# Antibody Fv designs against Ectobacillus DnaK

The target is the molecular chaperone DnaK from Ectobacillus, possibly a single domain of it.

Target sequence: MDTATIYFDIRQELELIRRELRARLAQEQHQMYFMETSVELFGPVLTEEEAKRRTVLQHIQEDLKDVELALCKMDNGTYGVCEETGQTLSLRQLHIMPTARTMNELLYQRLQSV

Starting Fv, with heavy and light chains each numbered sequentially: VH: QVQLQQPGAELVKPGASVKLSCKASGYDFTEPWMHWVKQRPGRGLEWIGRINTSKGITAYNEKFKSKATLTVDKPSSTAYMALSSLTSADSAVYYCARLVFLPGVGGDYWGQGTTLTVSS VL: QAVVTQESALTTSPGETVTLTCRSSTGAVTEDNHANWVQEKPDHLFTGLIGGTDNRFPGVPARFSGSLIGDKAALTITGGQTEDEAIYFCALELENSIVFGGGTKLTVL

All structures and outcomes here are computed predictions, and none rests on a binding measurement.

Design 1. With light G52S applied, binding to the target is presumably much reduced relative to the starting Fv. Light Gly52, in CDR-L2, has no stable target contact, and the serine variant cannot be docked with confidence, so contacts do not explain the loss. The starting Fv remains the working design.

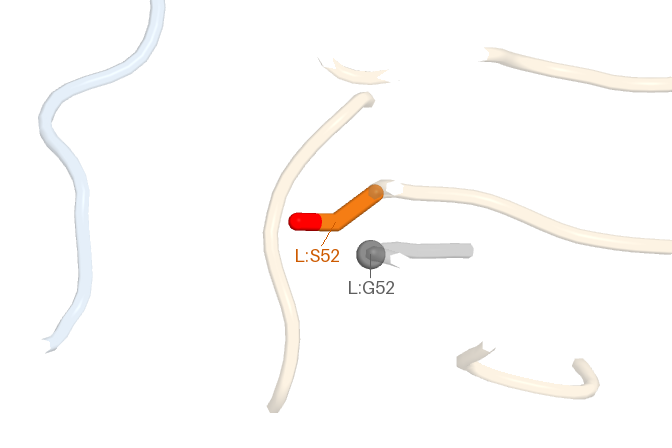
Light G52S, with no target residue near enough to draw; close-ups show old side chains in gray, new ones in orange and target residues in blue. Throughout, dashed lines are the polar contacts of just the one model drawn; a bond that most other predictions lack is treated as absent in the text.

Design 2. For the heavy R50S, A59Y and F101H variant, the interface is predicted to bind worse. Heavy Arg50, in CDR-H2, hydrogen-bonds to the backbone of target Thr85 and lies against target Gly86, while heavy Ala59 and Phe101 only graze target Thr85 and Thr88, respectively. No reliable complex emerges. Serine is probably too short to replace the arginine's bond, but the replacements are not tested separately, and none is kept.

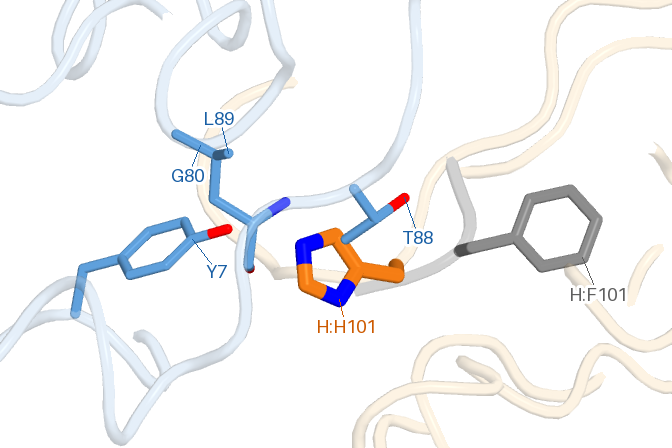
Heavy F101H, overlaid on the earlier pose, near target Tyr7, Gly80, Thr88 and Leu89.

Design 3. With heavy I57R, heavy L102D and light H34Q, the binder likely ranks far below the working design. Heavy Ile57 just reaches target Glu83 and Glu84, heavy Leu102 packs against target Ile6 and Thr88, and light His34 also meets that threonine. The variant's placement is uncertain. Arginine might suit the glutamates, but aspartate puts a charge where a nonpolar side chain was packing, which may outweigh any benefit.

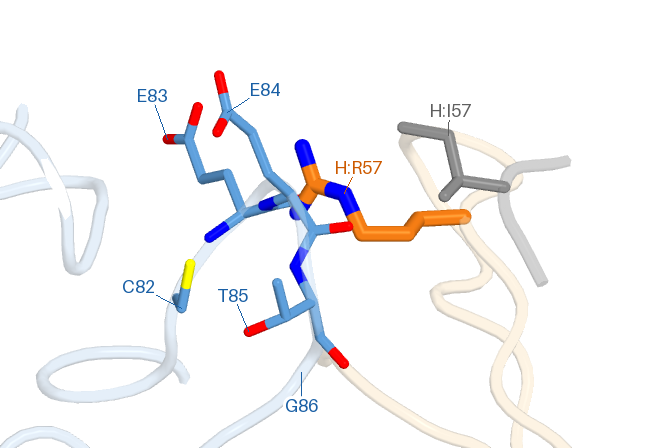
Heavy I57R, overlaid on the earlier pose, near target Glu83, Glu84 and Thr85.

Design 4. Under heavy F101Y, predicted binding is much worse. Heavy Phe101, in CDR-H3, makes only marginal contact with target Thr88, yet adding a hydroxyl leaves no dependable binding mode. The ring may occupy a space, possibly within the antibody itself, that cannot accept an extra polar group.

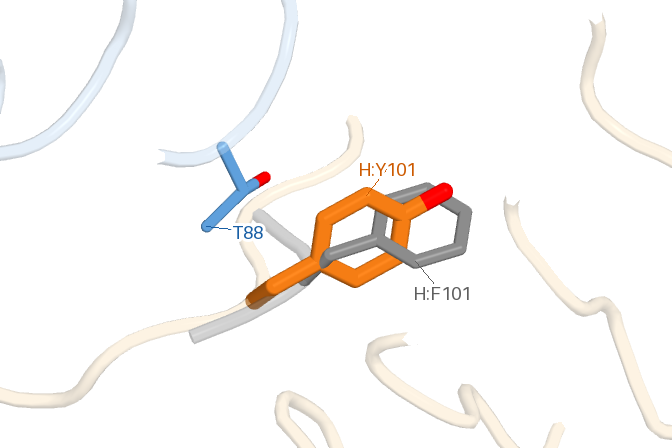
Heavy F101Y, overlaid on the earlier pose, beside target Thr88.

Design 5. With heavy E31Y, heavy L102M and light G52S applied, binding is presumably greatly enhanced, and this becomes the working design. In CDR-H1, heavy Tyr31 rests against target Thr78, which the glutamate only brushed. Heavy Met102 gives up the leucine's contact with target Ile6 and backbone bond to target Tyr7, and packs against target Gly80, Thr88 and Leu91. Its flexible, nonpolar chain plausibly fits this patch better. Light Ser52 forms a backbone hydrogen bond to target Thr3.

Nearby, heavy Phe101 settles against target Thr88 and heavy Pro103 against target Tyr7, while heavy Trp33 trades its bond to the target Cys82 backbone for contact with target Val81. No single replacement can be credited. Since light G52S alone is unfavorable, its effect may depend on the other two.

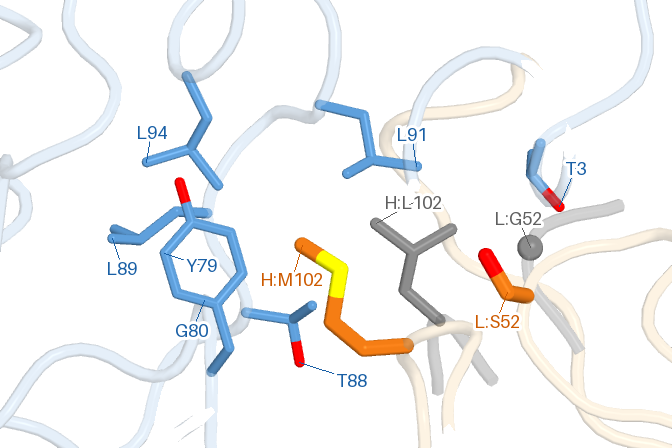
Heavy L102M and light G52S with target Thr3, Gly80, Thr88 and Leu91.

Design 6. For the heavy F101Y and G104D variant, the modelled interface binds much worse. Heavy Phe101 now packs against target Thr88, and heavy Gly104 lightly touches target Tyr7. The variant yields no trustworthy complex. This agrees with design 4, although exchanging a flexible glycine for a charged residue may also disturb CDR-H3.

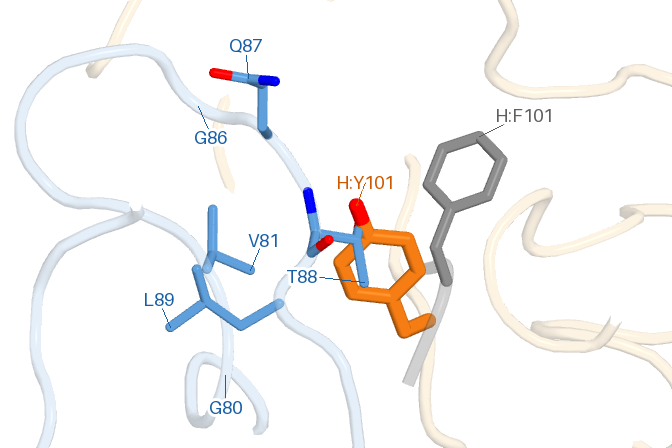
Heavy F101Y, overlaid on the earlier pose, near target Gly80, Val81 and Thr88.

Design 7. With heavy D28Y, heavy F101P and light D32S, the binder likely ranks far below the working design. Heavy Asp28 is at the fringe, near target Asn76, whereas light Asp32, in CDR-L1, hydrogen-bonds to target Ser90. The variant cannot be placed reliably. Removing both that carboxylate and the heavy-chain ring against target Thr88 could explain the result.

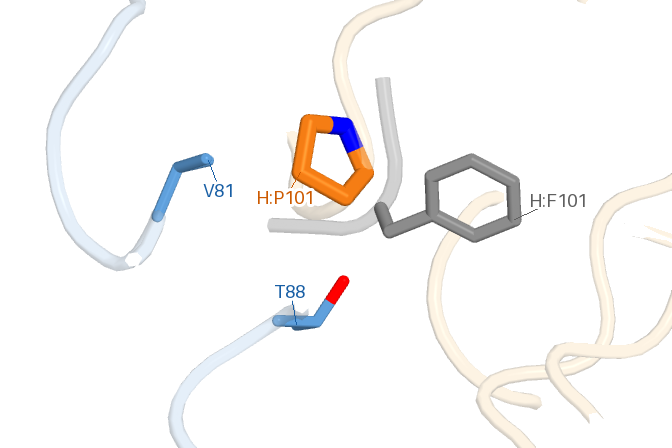
Heavy F101P with target Val81 and Thr88.

Design 8. Under light N55S, computed binding is much worse. Light Asn55 only skims target Thr3, and the serine similarly skims target Ile6. The larger changes are in the heavy chain: Val105 gains target Asp75, but Trp33 loses target Val81, Phe101 loses target Thr88 and Met102 loses target Gly80. This peripheral CDR-L2 residue may therefore influence how the whole Fv sits.

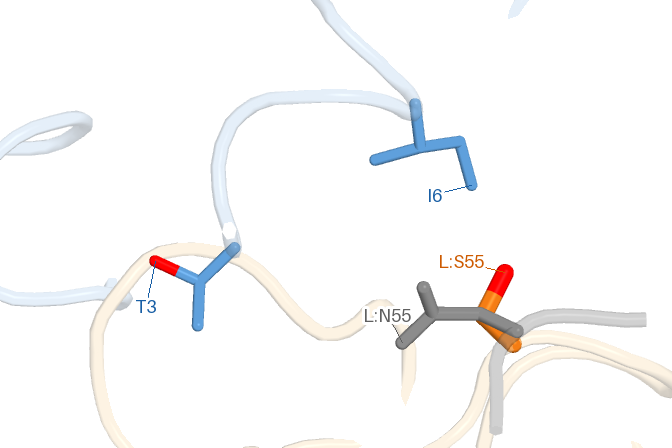
Light N55S with target Thr3 and Ile6.

Design 9. With light H34R applied, binding is presumably much reduced. Light His34 lies against target Thr88 and hydrogen-bonds to the backbone of target Leu89. With arginine, no convincing complex forms. A compact ring that both packs and bonds probably suits this stretch of target loop better than a long, charged chain.

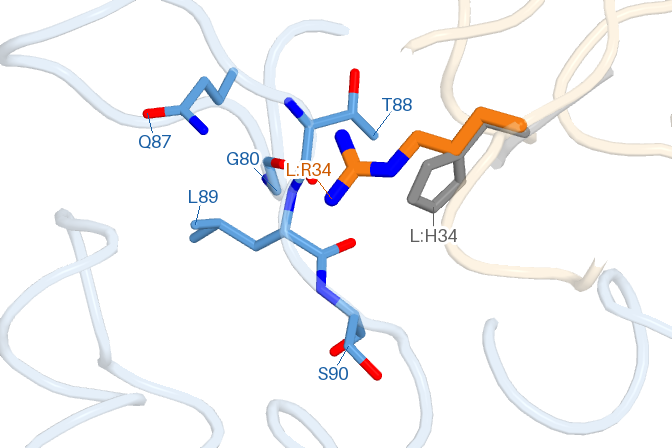
Light H34R, overlaid on the earlier pose, near target Thr88, Leu89 and Ser90.

Design 10. For the heavy Y31D and M102Q variant, the interface is expected to bind much worse. Heavy Asp31 bonds to target Asn76 in place of the tyrosine's packing against target Thr78. Heavy Gln102 bonds to the target Gly77 backbone and touches target Val81, abandoning target Gly80, Thr88 and Leu91. Heavy Trp33 and Asn52 gain bonds to the target backbone at Cys82 and Glu83, but heavy Phe101 leaves target Thr88 and heavy Pro103 leaves target Thr3. The new hydrogen bonds apparently do not repay the lost nonpolar packing.

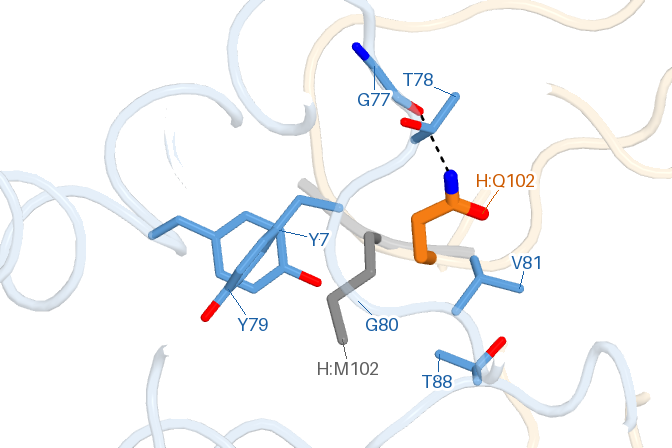
Heavy M102Q with target Gly77, Gly80, Val81 and Thr88.

Design 11. With heavy V105T, light E93D and light E95S, the binder likely ranks far below the working design. Heavy Val105 lies against target Asn76. In CDR-L3, light Glu93 hydrogen-bonds to both the backbone and side chain of target Thr88, and the backbone of light Glu95 bonds to target Gln87. The variant's position is unresolved. Aspartate may be too short to bridge to the threonine, though its effect is not isolated.

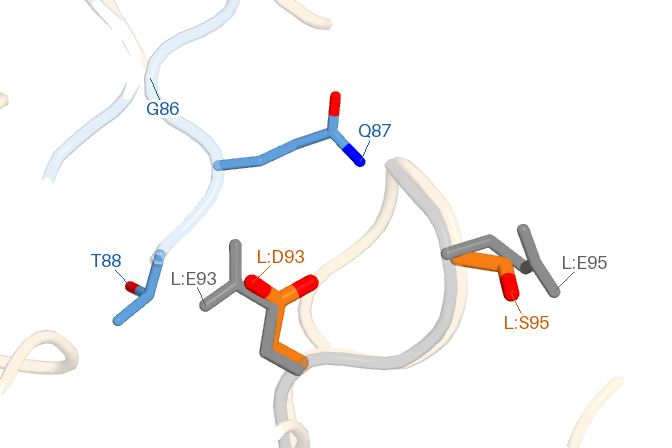
Light E93D and E95S, overlaid on the earlier pose, near target Gln87 and Thr88.

Design 12. Under heavy P103A and light D54N, predicted binding is much worse. Heavy Pro103 nestles against target Thr3, Ala4, Tyr7 and Leu91, all in helices, while light Asp54 bonds to the backbone and side chain of target Thr3. No credible docking results. Alanine offers less surface and rigidity, and asparagine is a weaker hydrogen-bond acceptor, so either could contribute.

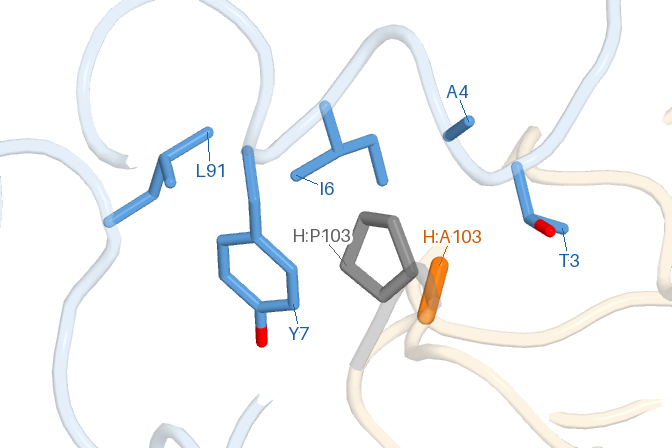
Heavy P103A with target Thr3, Ala4, Tyr7 and Leu91.

Design 13. With heavy V105P and G106A applied, binding is presumably enhanced, and both enter the working design. Heavy Pro105 packs against target Gly77, whereas the valine met target Asn76. Heavy Ala106 adds a faint contact with the same glycine, where heavy Gly106 had no lasting contact, and heavy Trp33 loses target Val81. A target glycine lets small side chains approach closely, and the pair may also stiffen CDR-H3.

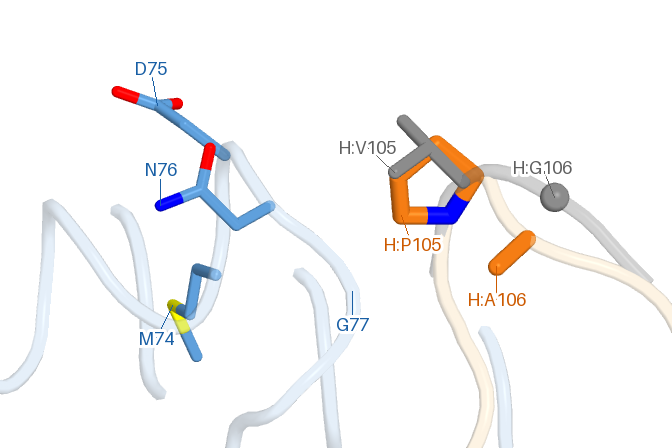
Heavy V105P and G106A with target Asp75, Asn76 and Gly77.

Design 14. For the light D32K variant, the interface is predicted to bind worse. Light Asp32 touches and hydrogen-bonds to target Ser90, whereas lysine finds no stable partner. Light His34 and Asp54 also lose their bonds to the target backbone at Thr88 and Thr3, respectively. A short acceptor at this position appears to help seat the light chain.

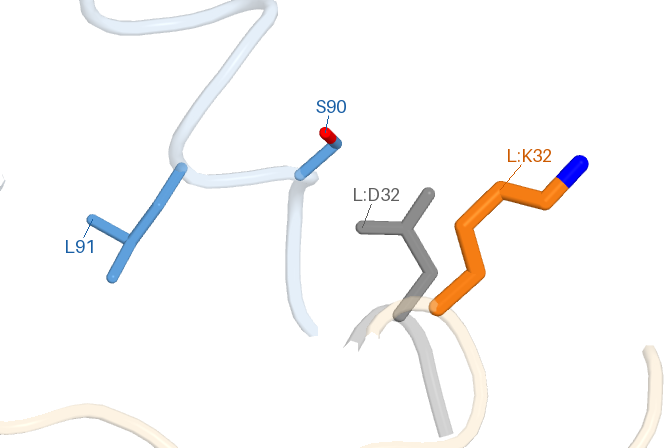
Light D32K with target Ser90 and Leu91.

Design 15. With heavy A59V and P103R, the binder likely ranks far below the working design. Heavy Ala59 is marginal at target Thr85, while heavy Pro103 sits against target Thr3, Tyr7 and Leu91. The variant has no well-defined placement. Arginine probably fits this largely nonpolar site poorly, and design 12 is also consistent with a preference for proline, although both include a second replacement.

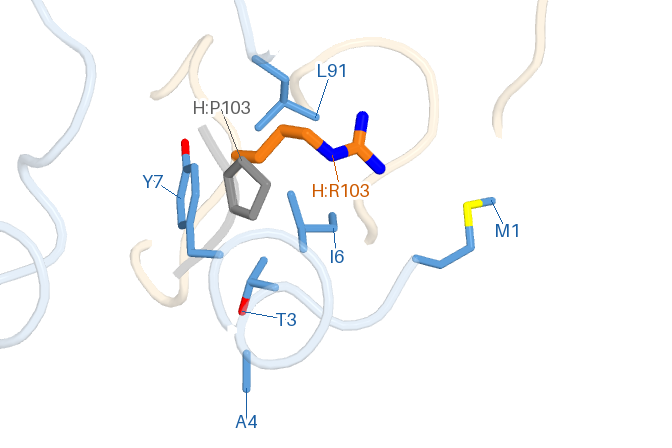
Heavy P103R with target Thr3, Tyr7 and Leu91.

Design 16. Under heavy G104D and P105I, modelled binding is much worse. Heavy Asp104 contacts target Thr5 and Tyr7, where the glycine only grazed the latter, and heavy Ile105 extends beyond target Gly77 to Asp75 and Asn76. Heavy Trp33 and Asn52 gain bonds to the target backbone, and heavy Lys55 forms a salt bridge with target Glu83. However, heavy Phe101 loses target Thr88, and heavy Met102 loses target Gly80 and Leu91. The bulkier loop seems to gain peripheral contacts at the expense of central ones.

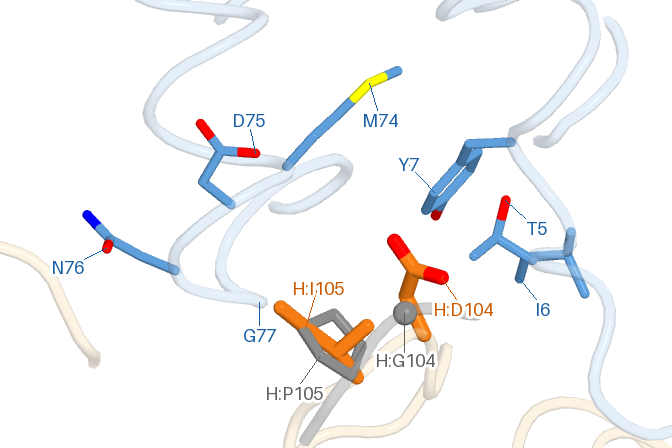
Heavy G104D and P105I with target Thr5, Tyr7, Asn76 and Gly77.

Design 17. With heavy P32F applied, binding is presumably enhanced, and the replacement is kept. Heavy Phe32 packs against target Thr78 as the proline did, while heavy Tyr31 leaves that threonine and lies against target Asn76. Heavy Ala106 now sits firmly against target Gly77. The broader aromatic face may cover this target loop better.

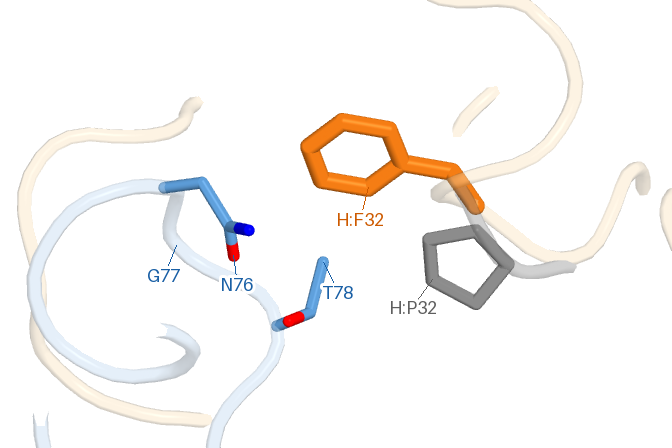
Heavy P32F with target Asn76, Gly77 and Thr78.

Design 17 is the best overall and is predicted to bind far better than the starting Fv, with a confidently modelled interface. It carries heavy E31Y, P32F, L102M, V105P and G106A, and light G52S.

Final Fv: VH: QVQLQQPGAELVKPGASVKLSCKASGYDFTYFWMHWVKQRPGRGLEWIGRINTSKGITAYNEKFKSKATLTVDKPSSTAYMALSSLTSADSAVYYCARLVFMPGPAGDYWGQGTTLTVSS VL: QAVVTQESALTTSPGETVTLTCRSSTGAVTEDNHANWVQEKPDHLFTGLIGSTDNRFPGVPARFSGSLIGDKAALTITGGQTEDEAIYFCALELENSIVFGGGTKLTVL

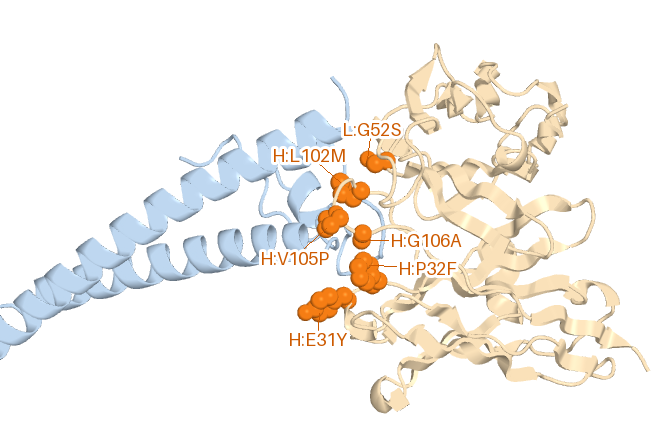
The final complex, with the target in pale blue, the binder in pale orange and side chains that differ from the start as orange spheres.

The predictions favor a binder centered on target Thr88, with nonpolar packing from heavy Phe101 and Met102 and hydrogen bonds from light His34 and Glu93. Heavy Met102 and Pro103 cover target Tyr7 and Leu91. The target loop from Asn76 to Thr78 suits aromatic rings at heavy 31 and 32 and compact residues at heavy 105 and 106, while heavy Trp33 and Arg50 hold target Thr85 and Gly86. Short acceptors, light Asp32 and Asp54, serve target Ser90 and Thr3. Several of these preferences are inferred from combined replacements.

The predictions disfavor tyrosine at heavy 101, long basic residues at light 32 and 34, serine at light 55, and combinations that put polar or charged side chains at heavy 102 to 104. Extra hydrogen bonds or a salt bridge around target Cys82 and Glu83 are not expected to compensate for lost packing at target Gly80, Thr88 and Leu91.